# Minibinder design against a winged helix-turn-helix regulator

The target was a winged helix-turn-helix transcriptional regulator from Actinomycetota, or possibly one domain of it.

Target sequence: MYASRMVPSAVSARDRGPAAPSADVRTAKRGEKAADPGEDRGEVTYDNLTAMLRLVGLYRRRFADLVAQQSWAVESGVKPPTYGVLNVVGQRGSISQRELCDILGVHPSDMVEIMDIVEREGWVERKRDPDDRRRYQLTLTAAGRRTRARYDALAAEAEAQVLEPLSESERRTLLDLVAKVVSAQA

Starting binder: MKYSFGELNSKLLKVIEKILLEEFERVRRNSRKGTEEAKRDKRRFKRVYRLFVKVRGGYAFKEIEEFLNQ

Backbone model:
Amino acid sequence: MYASRMVPSAVSARDRGPAAPSADVRTAKRGEKAADPGEDRGEVTYDNLTAMLRLVGLYRRRFADLVAQQSWAVESGVKPPTYGVLNVVGQRGSISQRELCDILGVHPSDMVEIMDIVEREGWVERKRDPDDRRRYQLTLTAAGRRTRARYDALAAEAEAQVLEPLSESERRTLLDLVAKVVSAQA
Amino acid sequence: MKYSFGELNSKLLKVIEKILLEEFERVRRNSRKGTEEAKRDKRRFKRVYRLFVKVRGGYAFKEIEEFLNQ
């Protein structure tokens, strides 16, 4: 219920049952559907979501491949959420493990394993919360900041490889438009 | 720009998640009709949802999985 109010209906699939093939304008067909805004909005919505998901997937796969080539990552046994942990901890400066799980969407049991890695490697340290002695706050060490910078470089390389078909101007435009959309959902 | 491309991708996935949760509720309601249209609708949703789960690293919603596996 609350989730439907958090998304300002970028998807209008509710009325889209295929039971009413619209009286779409079938120019040239008409072998194309681009000029029929009333035809099956659910199908158009899913095609658009698929395209966006494929772009994200290309980036994430390329990033994971680059990380898998790094000896420091392989030797440490890093898990996919490890960069997210270093990134969020670094951005916040201080954060509880519960908040970290919530932000990253990582199950608490999976977070235990990731935390064991980042603490063993000396990237993250725990300090008692001054306002609640039963809680710990997580912060990056100097080594953690350096490791985050290594991840940042790999992320930039993956971005450059995925977006290679675009000009510099096109890349900037794409990123600005995505940022505008996602910031509006905050 | 205050976000990296990777950060924007993560935020975009959260937006897509909200859209898919809304779609899930609609598709579940329509599936009760048992029509061919409702079945086609469920198949389209399933395809996009499965890609979403894969892109997120396999984390799935239990309620949606149960519905799709009926």

All structures and outcomes here were computed from predictions of the binding interface, and none was measured.

## Early helix 1 and outlying positions

Trial 1 made F5N+L51F in the starting binder. F5, in helix 1, lay against target Y59, E159, L163 and L175, while L51, in helix 2, rested on target T50 and L53. The pair ranked far lower and was dropped. In a shifted pose, N5 kept only target Y59, whereas F51 retained the leucine's partners and added target R54. Removing an aromatic ring from a largely hydrophobic pocket was the likelier cause, although neither mutation was tested alone.

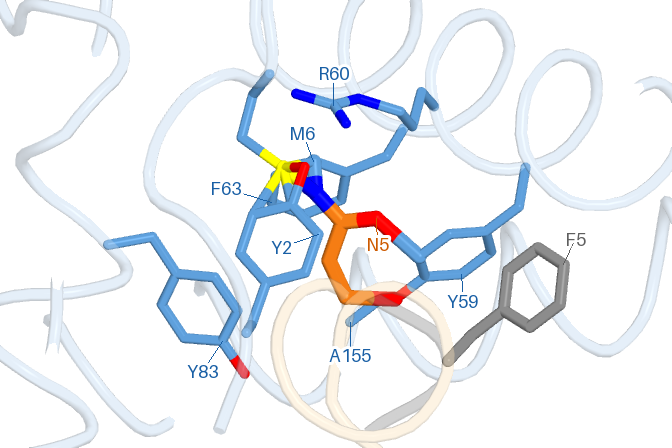
F5N, with the old binder laid onto the new pose, showing the old side chain in gray, the new one in orange and target residues, including Y59, F63 and Y83, in blue. These views use one predicted model apiece and draw its polar contacts as dashes; some don't hold up in repeat predictions, and the text doesn't count them.

Trial 2 introduced N9A in helix 1, where the asparagine touched target V56. The result was a better predicted binder and became the running best. A9 still met V56, but the binder settled differently, bringing its L12 onto target V182 and its own Y59 onto target M1 and A3. A small, helix-favoring methyl group probably suited the valine surface better than a polar amide did.

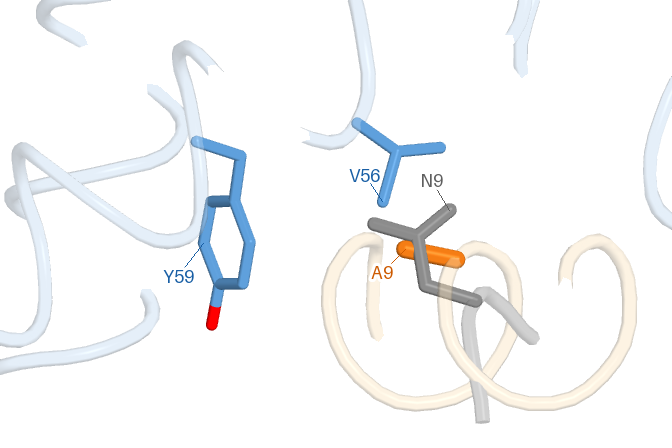
N9A beside target V56 and Y59.

Trial 3 tested L8E+K62A. Binder L8 sat against target L175, V178 and A179, and K62, in helix 3, had no lasting partner. Together the mutations were predicted to be harmless, but they were not kept. E8 held only target A179, A62 grazed target R5, and the contacts gained in trial 2 disappeared. A charge beside this nonpolar patch might have been expected to cost something, and the contacts did not explain why the rank held.

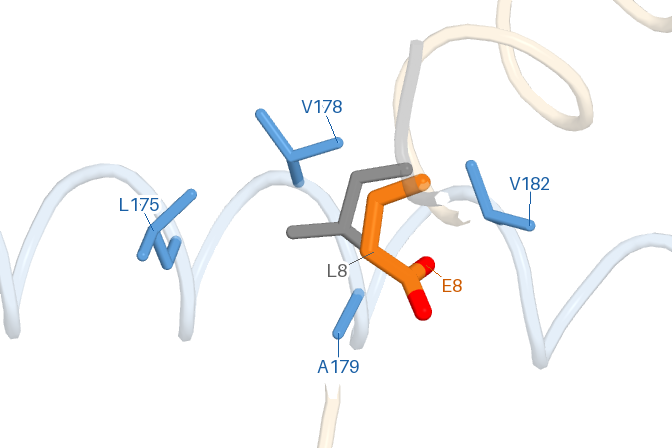
L8E with target L175, V178, A179 and V182.

## The loop and helix 3

Trial 4 made Y59R in the binder loop after helix 2. The tyrosine had lain across target M1, Y2 and A3, hydrogen bonding to the backbone of M1 and Y2. This design ranked higher, so Y59R joined N9A in the running best. The arginine formed a salt bridge with target D110 as the pose moved. Pairing with an acidic residue on a helix plausibly offered a firmer anchor than the end of the target chain.

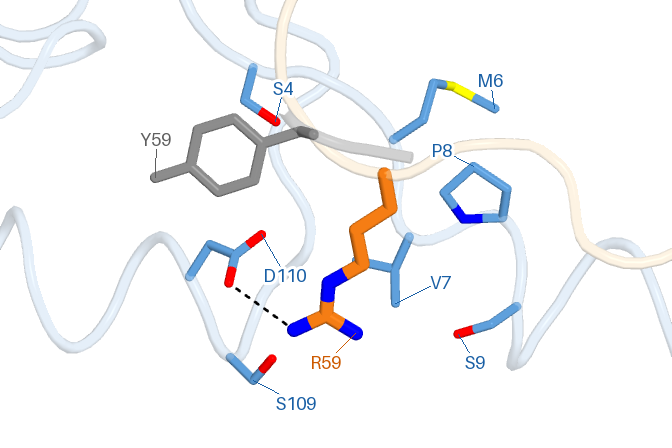
Binder Y59R with target S109, D110 and N-terminal residues including M6 and P8.

In trial 5, E63D shortened an acidic side chain in helix 3 that had no regular contact with the target. The rank was essentially unchanged, and the mutation was set aside. D63 also found no partner. A hydrogen bond from binder S10 to target R60 vanished without an evident penalty.

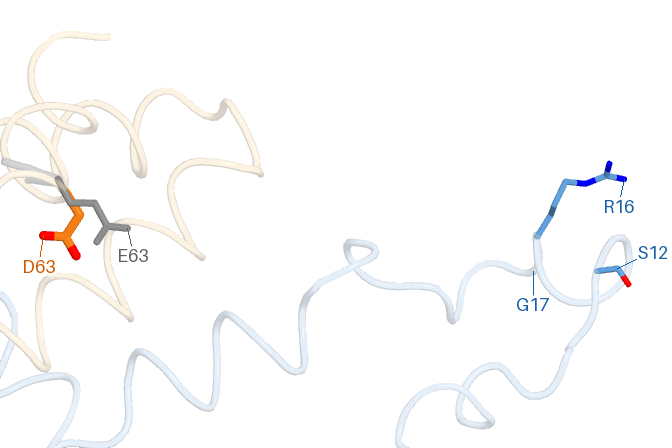
E63D with target S12, R16 and G17.

Trial 6 placed F61N in the binder loop, replacing a ring that made no consistent target contact. It gave neither a better nor a poorer predicted binder and was not carried forward. N61 stayed off the target too, which probably explained why so different a side chain was tolerated.

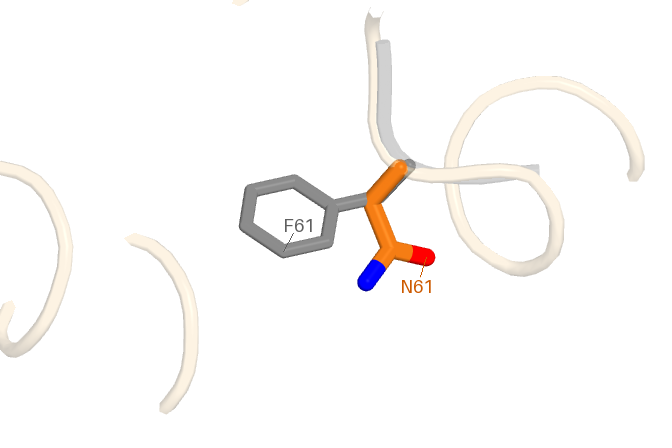
F61N, with the old binder laid onto the new pose and no target residue near enough to draw.

## Along helix 1

Trial 7 combined G6D+E22K. Binder G6 only brushed target Y59, and E22 had no persistent partner. The combination was predicted to be helpful, and both mutations entered the running best. D6 hydrogen bonded to target Y59 and lay against that ring and target Y83, while K22 remained free. The backbone of binder F5 lost a hydrogen bond to target E159. The new contacts suggested that aspartate supplied the gain, perhaps also by stiffening the helix relative to glycine, but its effect was not separated from that of E22K.

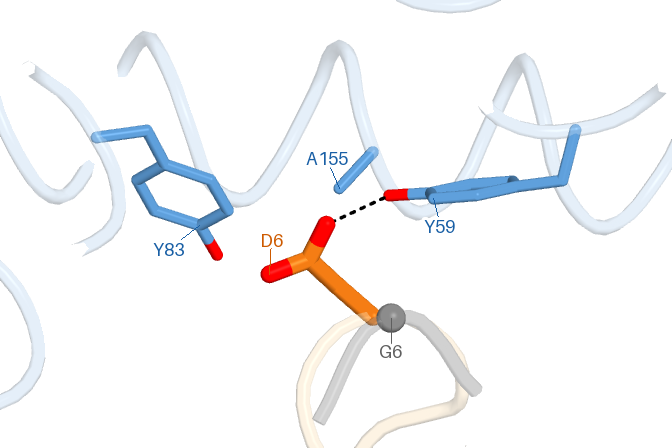
G6D among target Y59, Y83 and A155.

Trial 8 used L13V to trim a binder residue resting on target V56. The design ranked about level with the running best, which kept its leucine. V13 still reached V56, although the backbone of binder R56 lost its hydrogen bond to target R60. A smaller hydrophobic group apparently sufficed here.

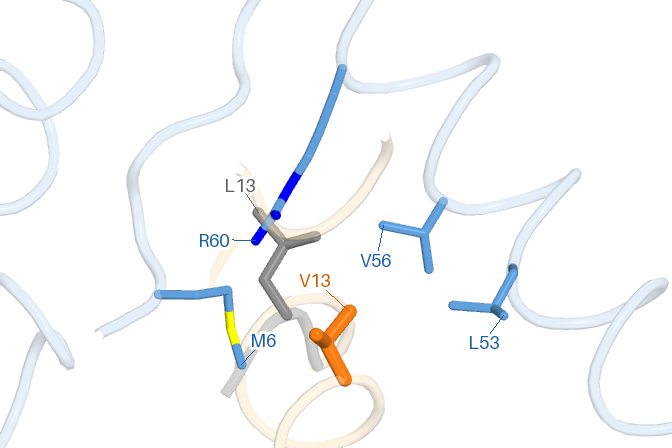
L13V with target M6, L53, V56 and R60.

Trial 9 made Y3L+L12M. Binder Y3, just ahead of helix 1, skimmed target A179 and S183, and L12 pressed against target M52. This was a poorer predicted binder and was discarded. L3 had no stable contact, while M12 kept M52 and extended to target V56 and V178. Wider contact thus did not guarantee a higher rank. The flexibility of methionine or the loss of the tyrosine could have been responsible, and the trial could not distinguish them.

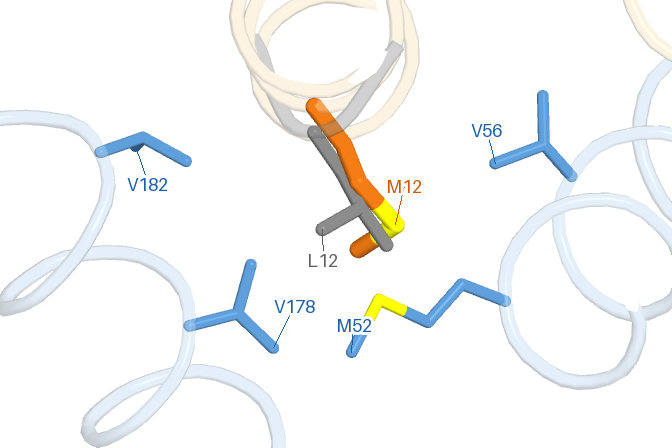
L12M with target M52, V56, V178 and V182.

## Helix 2

Trial 10 reversed a charge with R40E, at a binder position that did not engage the target. The mutation was predicted to be harmless and was left out. E40 likewise had no partner, consistent with a site where charge mattered little. In the altered pose, binder V48 left target L49 and the backbone of binder V55 lost its hydrogen bond to target R60.

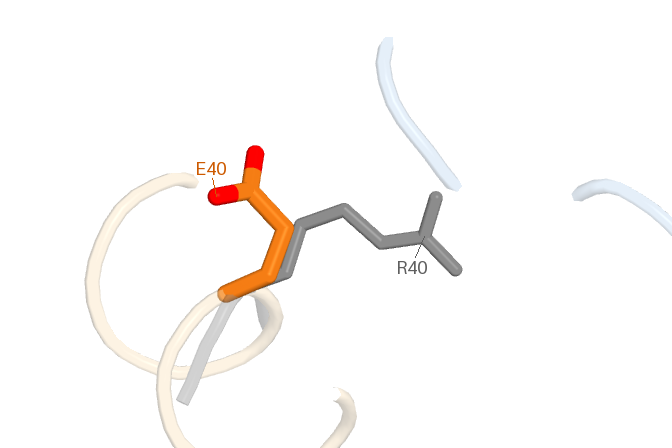
R40E, with the old binder overlaid on the new pose and no target residue within drawing range.

Trial 11 introduced F52I, where the binder's phenylalanine leaned on target L53. It ranked lower, so F52 stayed. I52 still touched L53, but binder V55 lost that same partner and binder L13 came off target V56. Binder I16 gained target M52, and binder R26 moved near the like-charged target R41. The large ring may have supported the surrounding packing in a way that the smaller, branched isoleucine could not.

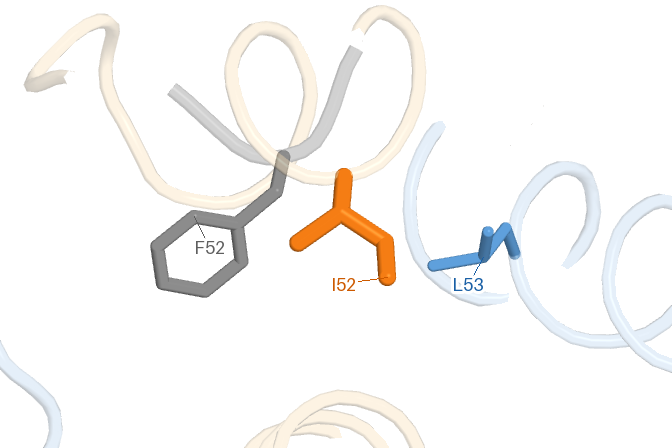
F52I against target L53.

Trial 12 changed the neighboring binder residue with L51H, replacing a leucine that contacted target T50 and L53. The rank stayed about the same, and the running best stood. H51 kept L53 and exchanged T50 for target R54, while binder L20 gained target L49. This position seemed able to accept a more polar ring, perhaps because it bordered polar target residues.

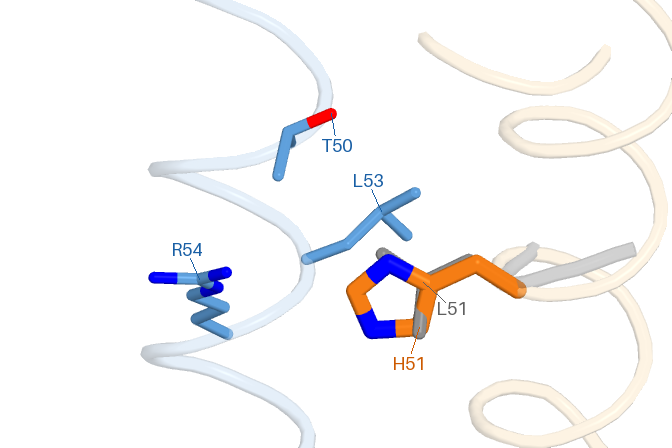
L51H with target T50, L53 and R54.

## The middle and far end of helix 1

Trial 13 paired K11I+R26H. Binder K11 lay along target V182, and R26 made only glancing contact with target Y46 in the running best. The pair was predicted to be harmful and was dropped. I11 kept V182, H26 had no dependable partner, and binder Y3 gained target A179. Elsewhere, binder V15, F45 and V55 lost their contacts with target Q185, Y46 and R60, respectively. The penalty may have come from this scattered loosening, which could not be assigned to either mutation.

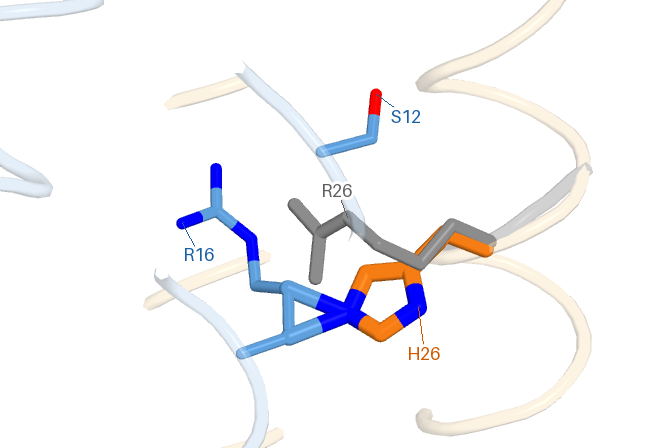
R26H with target S12 and R16, the old binder laid onto the new pose.

Trial 14 made K14Y, replacing a binder lysine that hydrogen bonded to the backbone of target I103. The design ranked lower and was not retained. Y14 found no lasting contact, and binder R59 lost a hydrogen bond to target S109. Lysine's flexible chain probably delivered its amine to a backbone carbonyl that the rigid tyrosine could not reach.

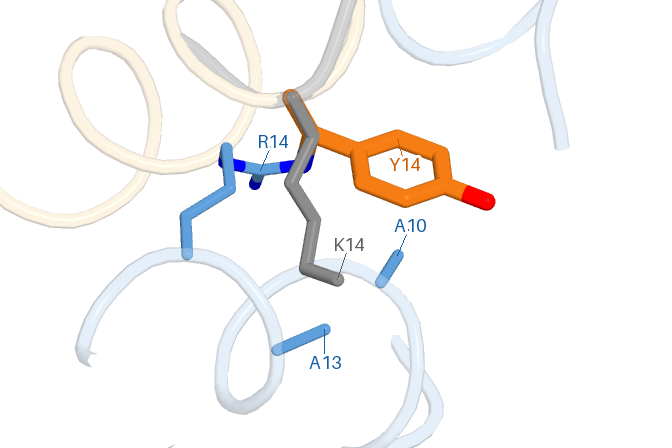
K14Y with target A10, A13 and R14, the old binder overlaid on the new pose.

Trial 15 tested E23V, where the binder's glutamate both touched and hydrogen bonded to target Y46. It was an equivalent predicted binder and was not adopted. V23 still rested on the ring, and binder D41 now made a hydrogen bond to Y46, possibly compensating for the one lost.

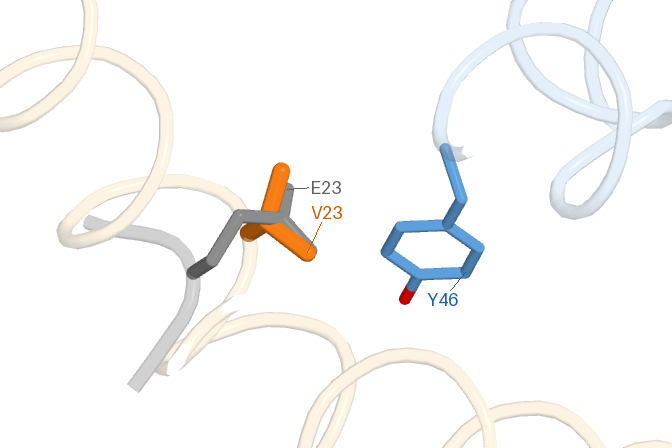
E23V beside target Y46.

## The whole interface

The best design overall came from trial 7 and carried G6D+N9A+E22K+Y59R. It ranked far higher than the starting binder, and its interface was predicted with confidence.

Final binder: MKYSFDELASKLLKVIEKILLKEFERVRRNSRKGTEEAKRDKRRFKRVYRLFVKVRGGRAFKEIEEFLNQ

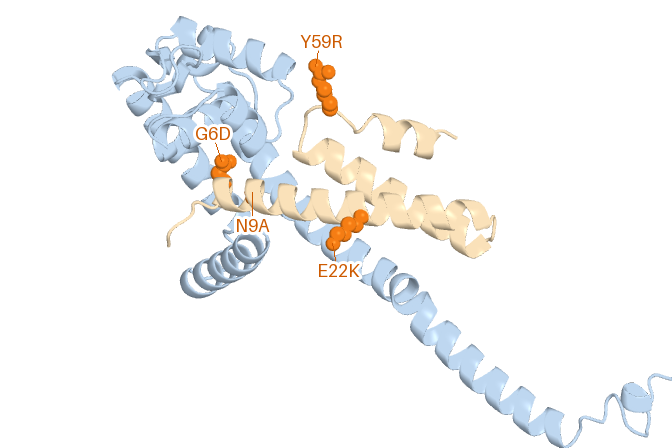
The final complex, with the target in pale blue, the binder in pale orange and the side chains changed by G6D+N9A+E22K+Y59R as orange spheres.

The predictions favored a hydrophobic face spanning binder helices 1 and 2. Binder F5 occupied the pocket formed by target L55, Y59, E159, L163 and L175. Binder A9, L12, L13, I16, I19, V48, F52 and V55 covered the target stretch containing L49, M52, L53 and V56. The trials supported a small nonpolar residue at binder position 9, a large aromatic one at 52 and, less directly, an aromatic one at 5.

Around that face, the predictions favored polar side chains with specific partners: arginine at binder position 59 for target D110 and S109, lysine at 14 for the backbone of target I103, and probably aspartate at 6 for target Y59. Binder E7 hydrogen bonded to target N87 and Q91, and binder R44 formed a salt bridge with target E43, but neither was varied. Binder positions 13, 23, 40, 51, 61 and 63 each tolerated a lone substitution without benefit.

The changes to avoid, on these predictions, were F52I, K14Y and the pairs Y3L+L12M and K11I+R26H. The largest penalty followed F5N+L51F, most likely because a small polar side chain could not fill the target's hydrophobic pocket.